# Nanobody variants against a Gemmiger 4Fe-4S dicluster protein

The target was a 4Fe-4S dicluster domain-containing protein from Gemmiger, possibly a single domain of it.

Target sequence: MLANAPAHAYRGQCTYCGHCKPCVANLDISMINKFYDLATMQPEVPATVQSHYELLEKTASACIDCHACESRCPFGVKIAERMKKTAELFGC

Starting nanobody, numbered sequentially along the chain: EVQLVESGGGLVQPGGSLTLSCAASGFTSNIVFEAWYRQAPGKKRELVAGILSGGRTYYMDSVKGRFTISRDNAKNSVYLQMNSLRAEDTAVYYCARTYRDPNRRYGYADSWGQGTLVTVSS

The two are predicted to dock like this:
Amino acid sequence: MLANAPAHAYRGQCTYCGHCKPCVANLDISMINKFYDLATMQPEVPATVQSHYELLEKTASACIDCHACESRCPFGVKIAERMKKTAELFGC
Amino acid sequence: EVQLVESGGGLVQPGGSLTLSCAASGFTSNIVFEAWYRQAPGKKRELVAGILSGGRTYYMDSVKGRFTISRDNAKNSVYLQMNSLRAEDTAVYYCARTYRDPNRRYGYADSWGQGTLVTVSS
């Protein structure tokens, strides 16, 4: 499947570009994805990452599952699914 | 029981207009979002327009300037005014309510209507 290398290289991968704005529920999706990516670099969520994540005005649990953001994502990130995983990982 | 019933779908020529209505037969407390979604054959269901409990509205890019969502709380109804319709707007349109379920620590629950078909064809 060499012909799909550009799409494969970035498919499903958040680059924090911000094209998903605006979020209907006002989540900062790029920032939340950064926390998720940082937290999953280690076997357990670092306490400092947990603490700073919890300071977000809107955590991933505030996602209303509307999928509007996914139509604007150039990389096909399944953002609603990512928000559910993030809420599970951090507990909020 | 809360039931959402859509009406106003039908066949219309390109450039025409339709108004969709979504009437609720009961009340749901803690409503946070009321919206219209659509699904065309072979495509994913997508959010067309929505209105938050505080009144802020959202529109998908392809319908901005053509569609308007509104709410009449006294009639427990939500409307979608669709102007300058195009073939690409052909789909089944669904209304939905999102509400906070008091039995959940976080997250939301939805109620959905059965859908109304809009066909835009010359």

All structures and changes in binding described here were predicted by computation, and none was measured.

1. The edit F33I replaced a phenylalanine in the binder's CDR1 that rested against target V24 and I64. It was predicted to impair binding severely relative to the starting design, which remained the incumbent. The variant could not be placed on the target reliably. Isoleucine is also hydrophobic, so the loss probably reflected a need for the reach and flat face of the ring.

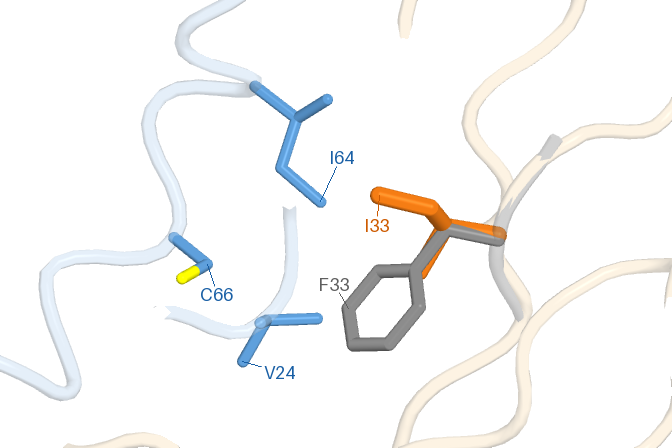
F33I is laid onto the earlier design's pose, with the old side chain in gray, the new one in orange and target V24, I64 and C66 in blue. These views use one predicted model apiece and draw its polar contacts as dashes; a bond that most other predictions lack is treated as absent in the text.

2. In CDR3, Y106F removed the hydroxyl from a tyrosine that lay against target S61 and A87. The edit was predicted to be tolerated, with no real gain, and the incumbent was kept. F106 still touched target A87 and exchanged S61 for G91 and C92. The hydroxyl seemed dispensable, perhaps because the ring could find comparable packing nearby.

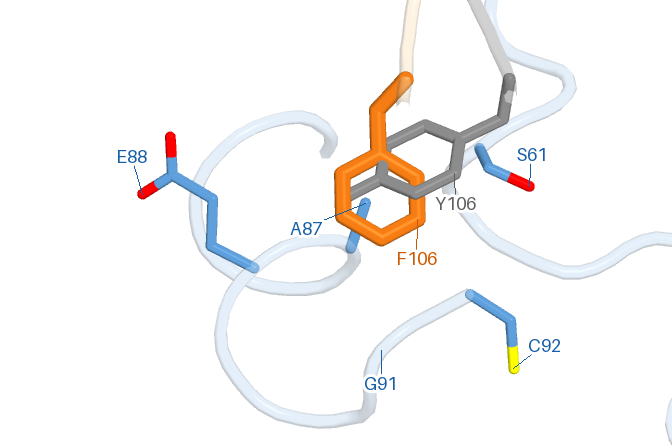
Y106F is shown with target S61, A87, E88, G91 and C92.

3. Y58V shortened a CDR2 residue that packed against target V24 and A68 and formed a hydrogen bond with target R72. The calculation disfavored this variant, and it was dropped. No dependable binding arrangement emerged. Valine was probably too short to cover the nonpolar patch beneath the aromatic ring, and its side chain could not form a hydrogen bond.

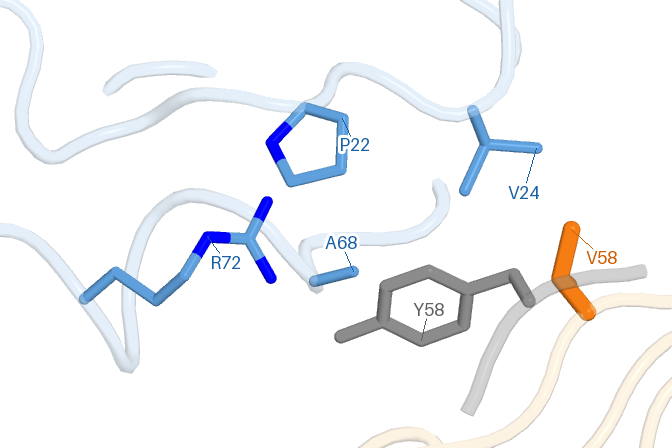
Y58V is shown with target P22, V24, A68 and R72.

4. F33T/G107E changed both the ring that met target V24 and I64 and a CDR3 glycine that grazed target S61. The pair was computed to be strongly unfavorable, so the incumbent stood. The variant's position on the target was uncertain. Threonine may have left the hydrophobic patch poorly covered, and glutamate may have brought bulk and charge into a confined space, but the two effects could not be separated.

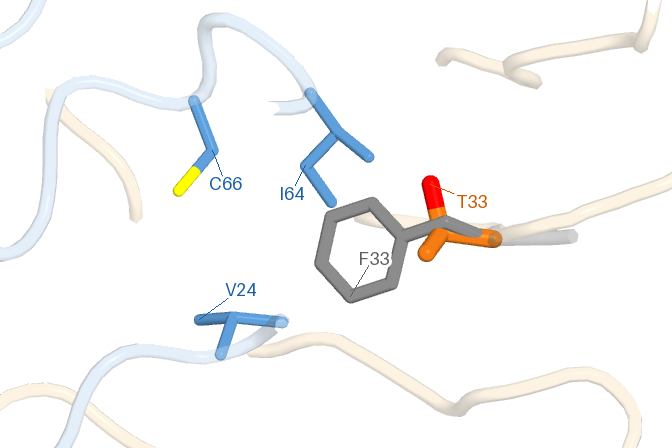
F33T is laid onto the earlier design's pose beside target V24, I64 and C66.

5. L52I/Y106S altered a CDR2 leucine in marginal contact with target V24, along with the tyrosine beside target S61 and A87. Predicted binding was essentially unchanged, and neither edit was carried forward. The nanobody sat differently, however. I52 packed against target C66, while S106 touched target E70 and G76, hydrogen-bonded to the E70 backbone and used its own backbone to bond with target K78. These contacts may have offset those lost, so the result said little about either edit in the original pose.

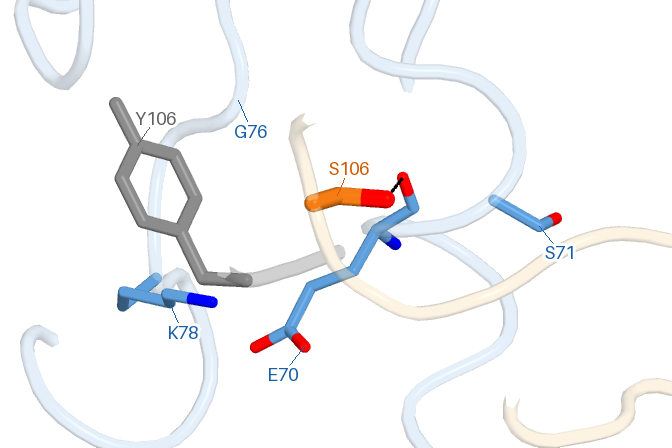
Y106S is shown with target E70, S71, G76 and K78, with the old binder laid onto the new pose.

6. Y58D put an aspartate in place of the tyrosine that contacted target V24, A68 and R72. This was expected to hurt binding badly, and Y58 was retained. The calculation gave no trustworthy pose. Although aspartate could in principle pair with an arginine, a short, charged side chain was probably a poor partner for nonpolar target V24 and A68. That would also explain why it fared worse than valine.

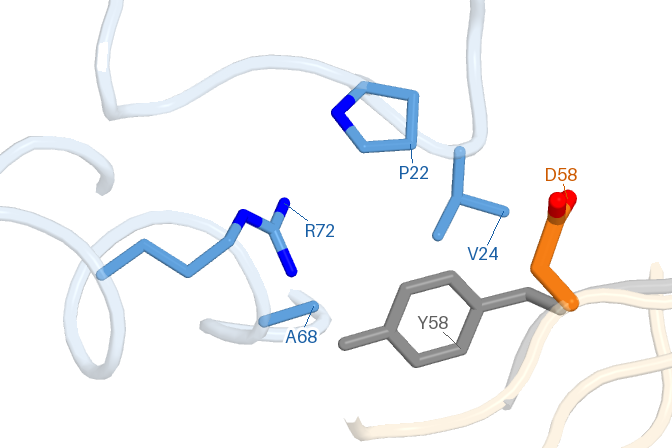
Y58D is laid onto the earlier design's pose beside target P22, V24, A68 and R72.

7. R56T/Y106L replaced a CDR2 arginine that hydrogen-bonded to the backbone of target V24 and the tyrosine that leaned on target S61 and A87. The combination was predicted to be very damaging and was set aside. No clear docking position was obtained. Threonine probably could not reach the backbone as arginine had. Since position 106 had accepted other residues, R56T was the likelier cause, although neither edit was tested alone.

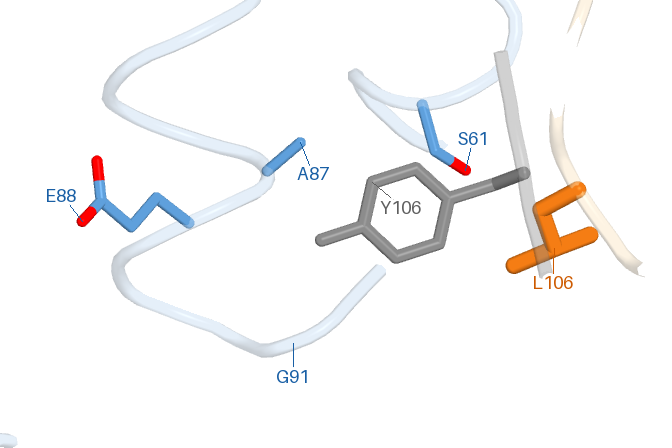
Y106L is laid onto the earlier design's pose beside target S61, A87, E88 and G91.

8. Y58W exchanged the tyrosine over target V24 and A68, also a hydrogen-bond partner of target R72, for tryptophan. The edit was computed to be roughly neutral, leaving the incumbent in place. W58 preserved the packing against target V24 and A68 without the bond to R72. Together with the valine and aspartate variants, this suggested that aromatic coverage mattered more here than the hydrogen bond.

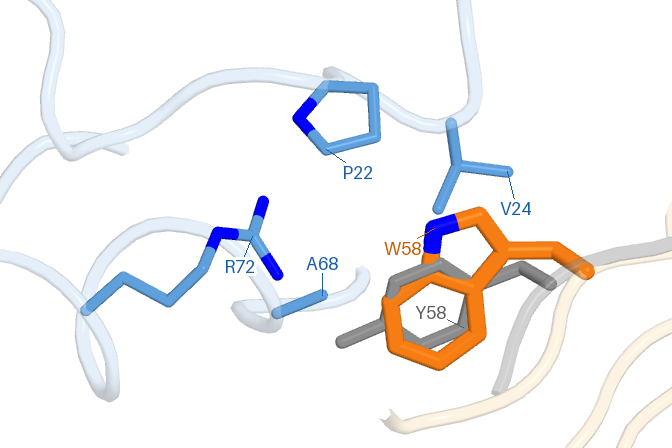
Y58W is shown with target P22, V24, A68 and R72.

9. L52N substituted a polar amide for the leucine that only brushed target V24. The calculation strongly disfavored it, and leucine stayed. The variant had no well-defined pose, and the slight original contact did not explain so large a loss. Leucine may have supported neighboring binder side chains or helped keep water from the hydrophobic part of the interface.

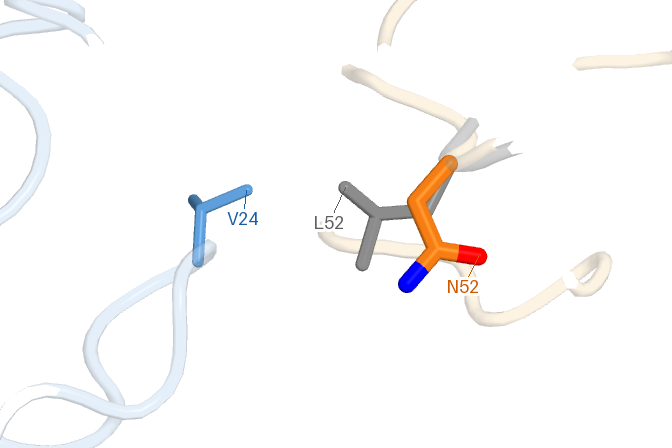
L52N is laid onto the earlier design's pose beside target V24.

10. L52P placed proline at the same position, on the fringe of target V24. It was predicted to impair binding greatly and was not adopted. Again the complex could not be modelled with confidence. Proline restricts the backbone and lacks an amide hydrogen, so it may have distorted CDR2 as well as removing whatever nonpolar support leucine provided.

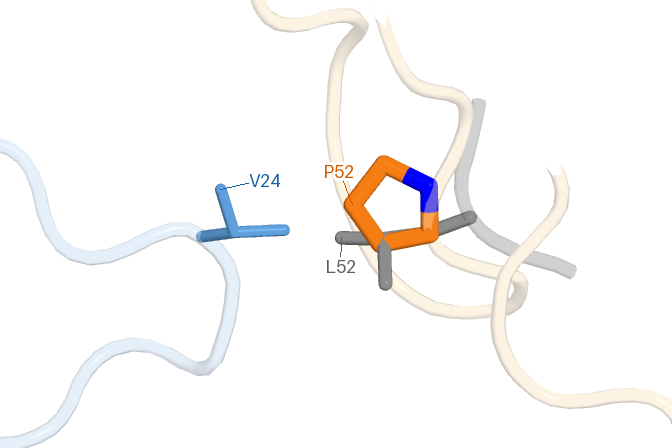
L52P is laid onto the earlier design's pose beside target V24.

11. A109I enlarged a CDR3 alanine that had no consistent contact with the target. The edit was computed to be favorable, and this variant became the incumbent. I109 packed against target D65 and hydrogen-bonded to it through the binder backbone. Elsewhere, binder F33 gained contact with target C66, and binder Y37 and T98 formed hydrogen bonds to the backbones of target C66 and I64, respectively. Binder Y108 lost its packing against target C63 and I64. Side chains branched at the beta carbon favor an extended backbone, which may have helped align CDR3 with this target loop.

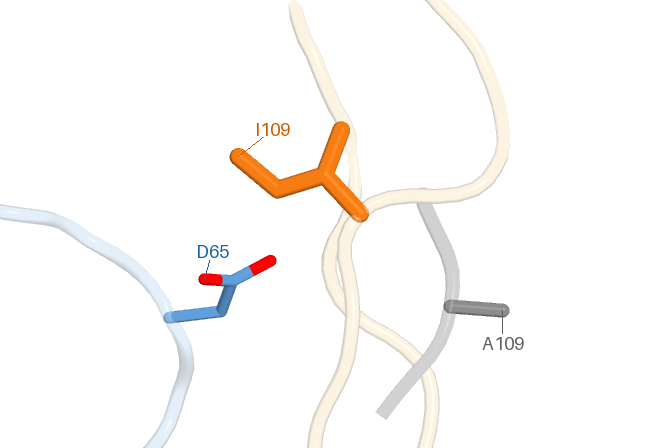
A109I is shown with target D65, with the old binder laid onto the new pose.

12. R105P replaced a CDR3 arginine that, in the new incumbent, only skimmed target S61, A87 and G91. The edit was expected to hurt and was discarded. P105 made no lasting target contact, and the pose shifted. Binder L52 gained packing against target V24, and binder Y106 touched target S61 and bonded to the backbone of target G91. However, binder T98 lost its packing and hydrogen bond with target I64, and binder R100 lost its bond to the backbone of target A62. Proline probably bent CDR3 in a way that loosened its hold on that stretch.

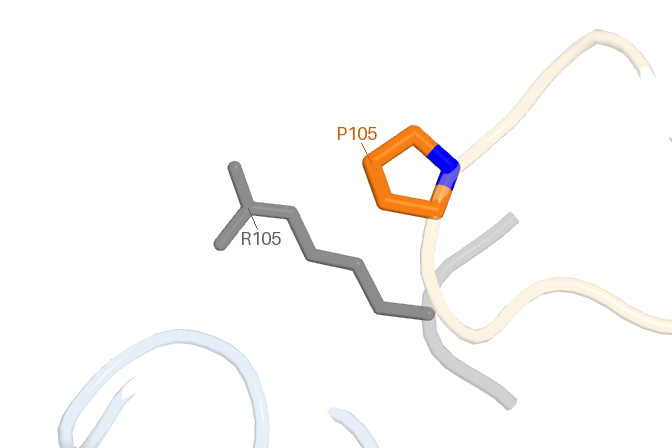
R105P is shown with the old binder laid onto the new pose and no target residue near enough to be drawn.

13. Y99R/R105Q changed two CDR3 residues, a tyrosine without persistent target contact and the arginine at the edge of target S61, A87 and G91. The calculation favored the pair, and both edits joined A109I in the incumbent. Q105 packed against target G91, while R99 made no stable contact. The shorter, neutral glutamine may have fitted better against the end of the target chain. An indirect contribution from R99 was also possible, so neither edit could be credited alone.

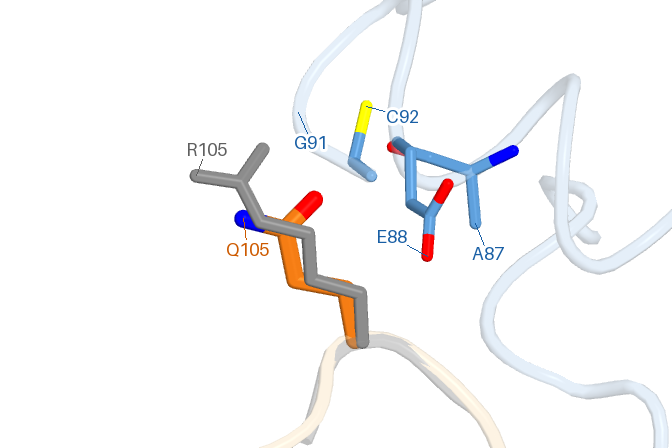
R105Q is shown with target A87, E88, G91 and C92.

14. G107A added a methyl group to a glycine whose backbone was by then hydrogen-bonded to the backbone of target C63. This was predicted to improve binding, and the variant took over as the incumbent. In place of that bond, A107 made only glancing contacts with target S61, C63, I64, D65 and K84. Binder L52 gained packing against target I64, as did binder Q105 against target E88. Alanine may have steadied the loop while remaining small enough to fit. The earlier glutamate at this position had come with F33T, so it did not establish a size limit.

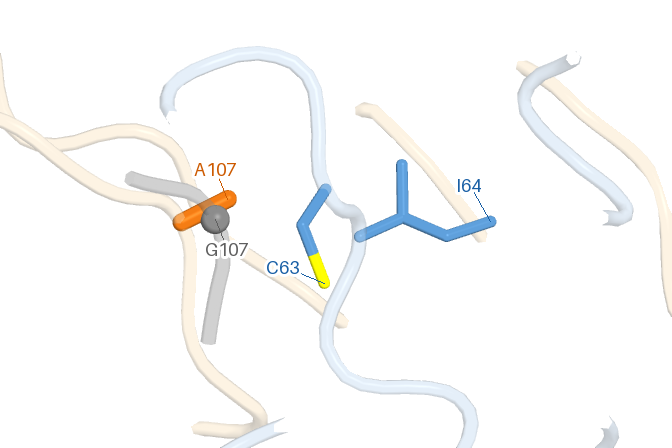
G107A is shown with target C63 and I64.

15. R100N shortened a CDR3 arginine that donated a hydrogen bond to the backbone of target S61. The change was computed to be unfavorable, and arginine was kept. N100 had no sustained contact with the target, and binder Q105 lost its packing against target E88. Asparagine can also donate hydrogen bonds, but it probably lacked the length to bridge this gap.

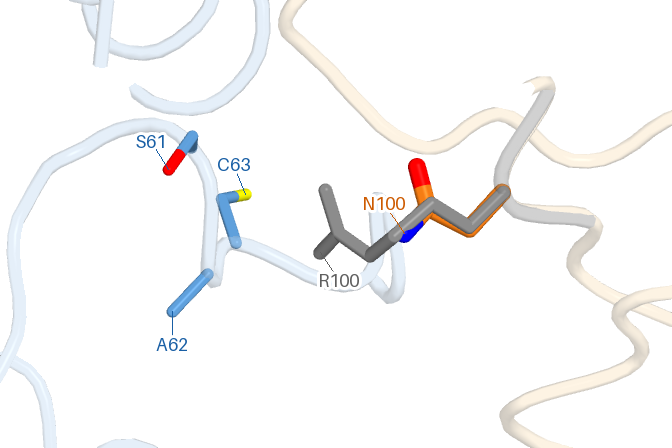
R100N is shown with target S61, A62 and C63.

16. I109T introduced a hydroxyl at the residue that packed against target D65 and bonded to it through the binder backbone. The calculation showed no clear preference, so the incumbent retained I109. T109 kept the backbone bond and traded the packing for hydrogen bonds to the backbone and side chain of target D65. Threonine shares isoleucine's beta branching, which suggested that shape mattered more than hydrophobicity here, or that the polar contacts made up for the lost packing.

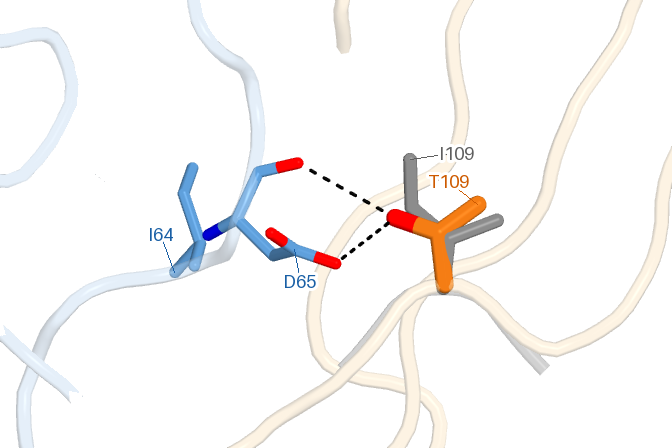
I109T is shown with target I64 and D65.

17. F33L put leucine in place of the ring that now covered target V24, I64 and C66. It was predicted to impair binding, and the incumbent was unchanged. L33 still met target I64 and C66 but no longer reached V24. Binder V32 gained contact with target I64, whereas binder L52 lost its contact there and binder Q105 came away from target E88. As with isoleucine and threonine, a smaller side chain seemed unable to span the surface that phenylalanine covered.

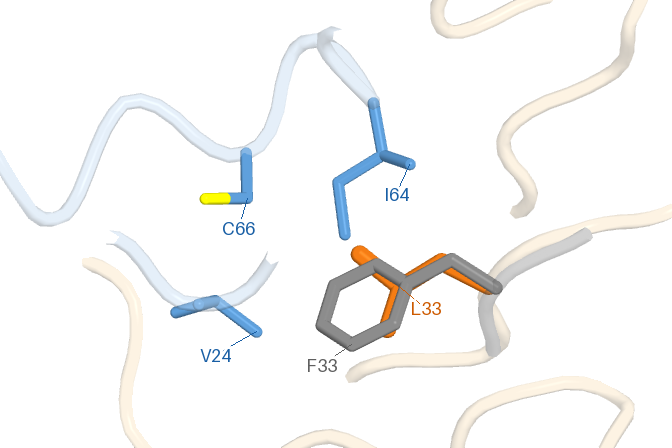
F33L is shown with target V24, I64 and C66.

The best design overall was variant 14, which carried Y99R/R105Q/G107A/A109I. The calculation strongly favored it over the starting nanobody, although its interface was predicted with only moderate confidence.

Final sequence: EVQLVESGGGLVQPGGSLTLSCAASGFTSNIVFEAWYRQAPGKKRELVAGILSGGRTYYMDSVKGRFTISRDNAKNSVYLQMNSLRAEDTAVYYCARTRRDPNRQYAYIDSWGQGTLVTVSS

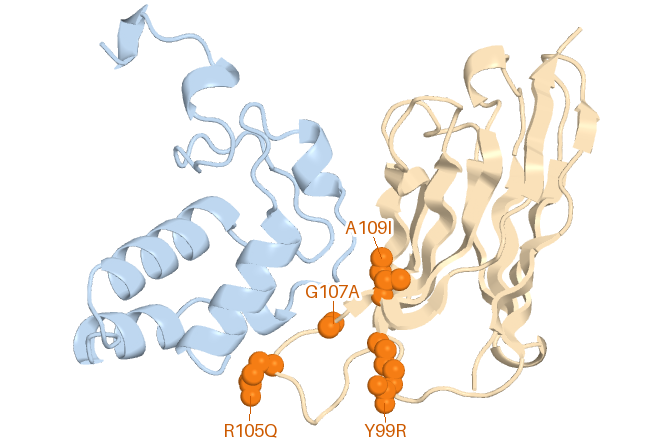
The whole final complex is shown with the target in pale blue, the binder in pale orange and the side chains that differ from the start as orange spheres.

For this target, the predictions favored a binder that covered the hydrophobic patch at target V24, I64 and C66 and made hydrogen bonds to the surrounding backbone. The cover came from binder F33, L47, L52 and Y58. Position 33 did best with phenylalanine, position 58 with an aromatic ring, either tyrosine or tryptophan, and position 52 with a branched hydrophobic residue. Binder Y37, R56, T98 and R100 bonded to the backbone at target C66, V24, I64 and S61, respectively. A long donor appeared useful at 100 and, less certainly, at 56, while Y37, L47 and T98 were never varied.

In CDR3, the calculation favored a beta-branched residue at 109 beside target D65, alanine over glycine at 107, and glutamine at 105 together with arginine at 99. Binder Q105 lay against target A87, E88 and G91, and binder Y106 against target K84 and E88, with phenylalanine tolerated at 106 in the starting design. The predictions argued against smaller side chains at 33, 58 and 100, an acidic residue at 58, asparagine at 52, and proline at 52 or 105.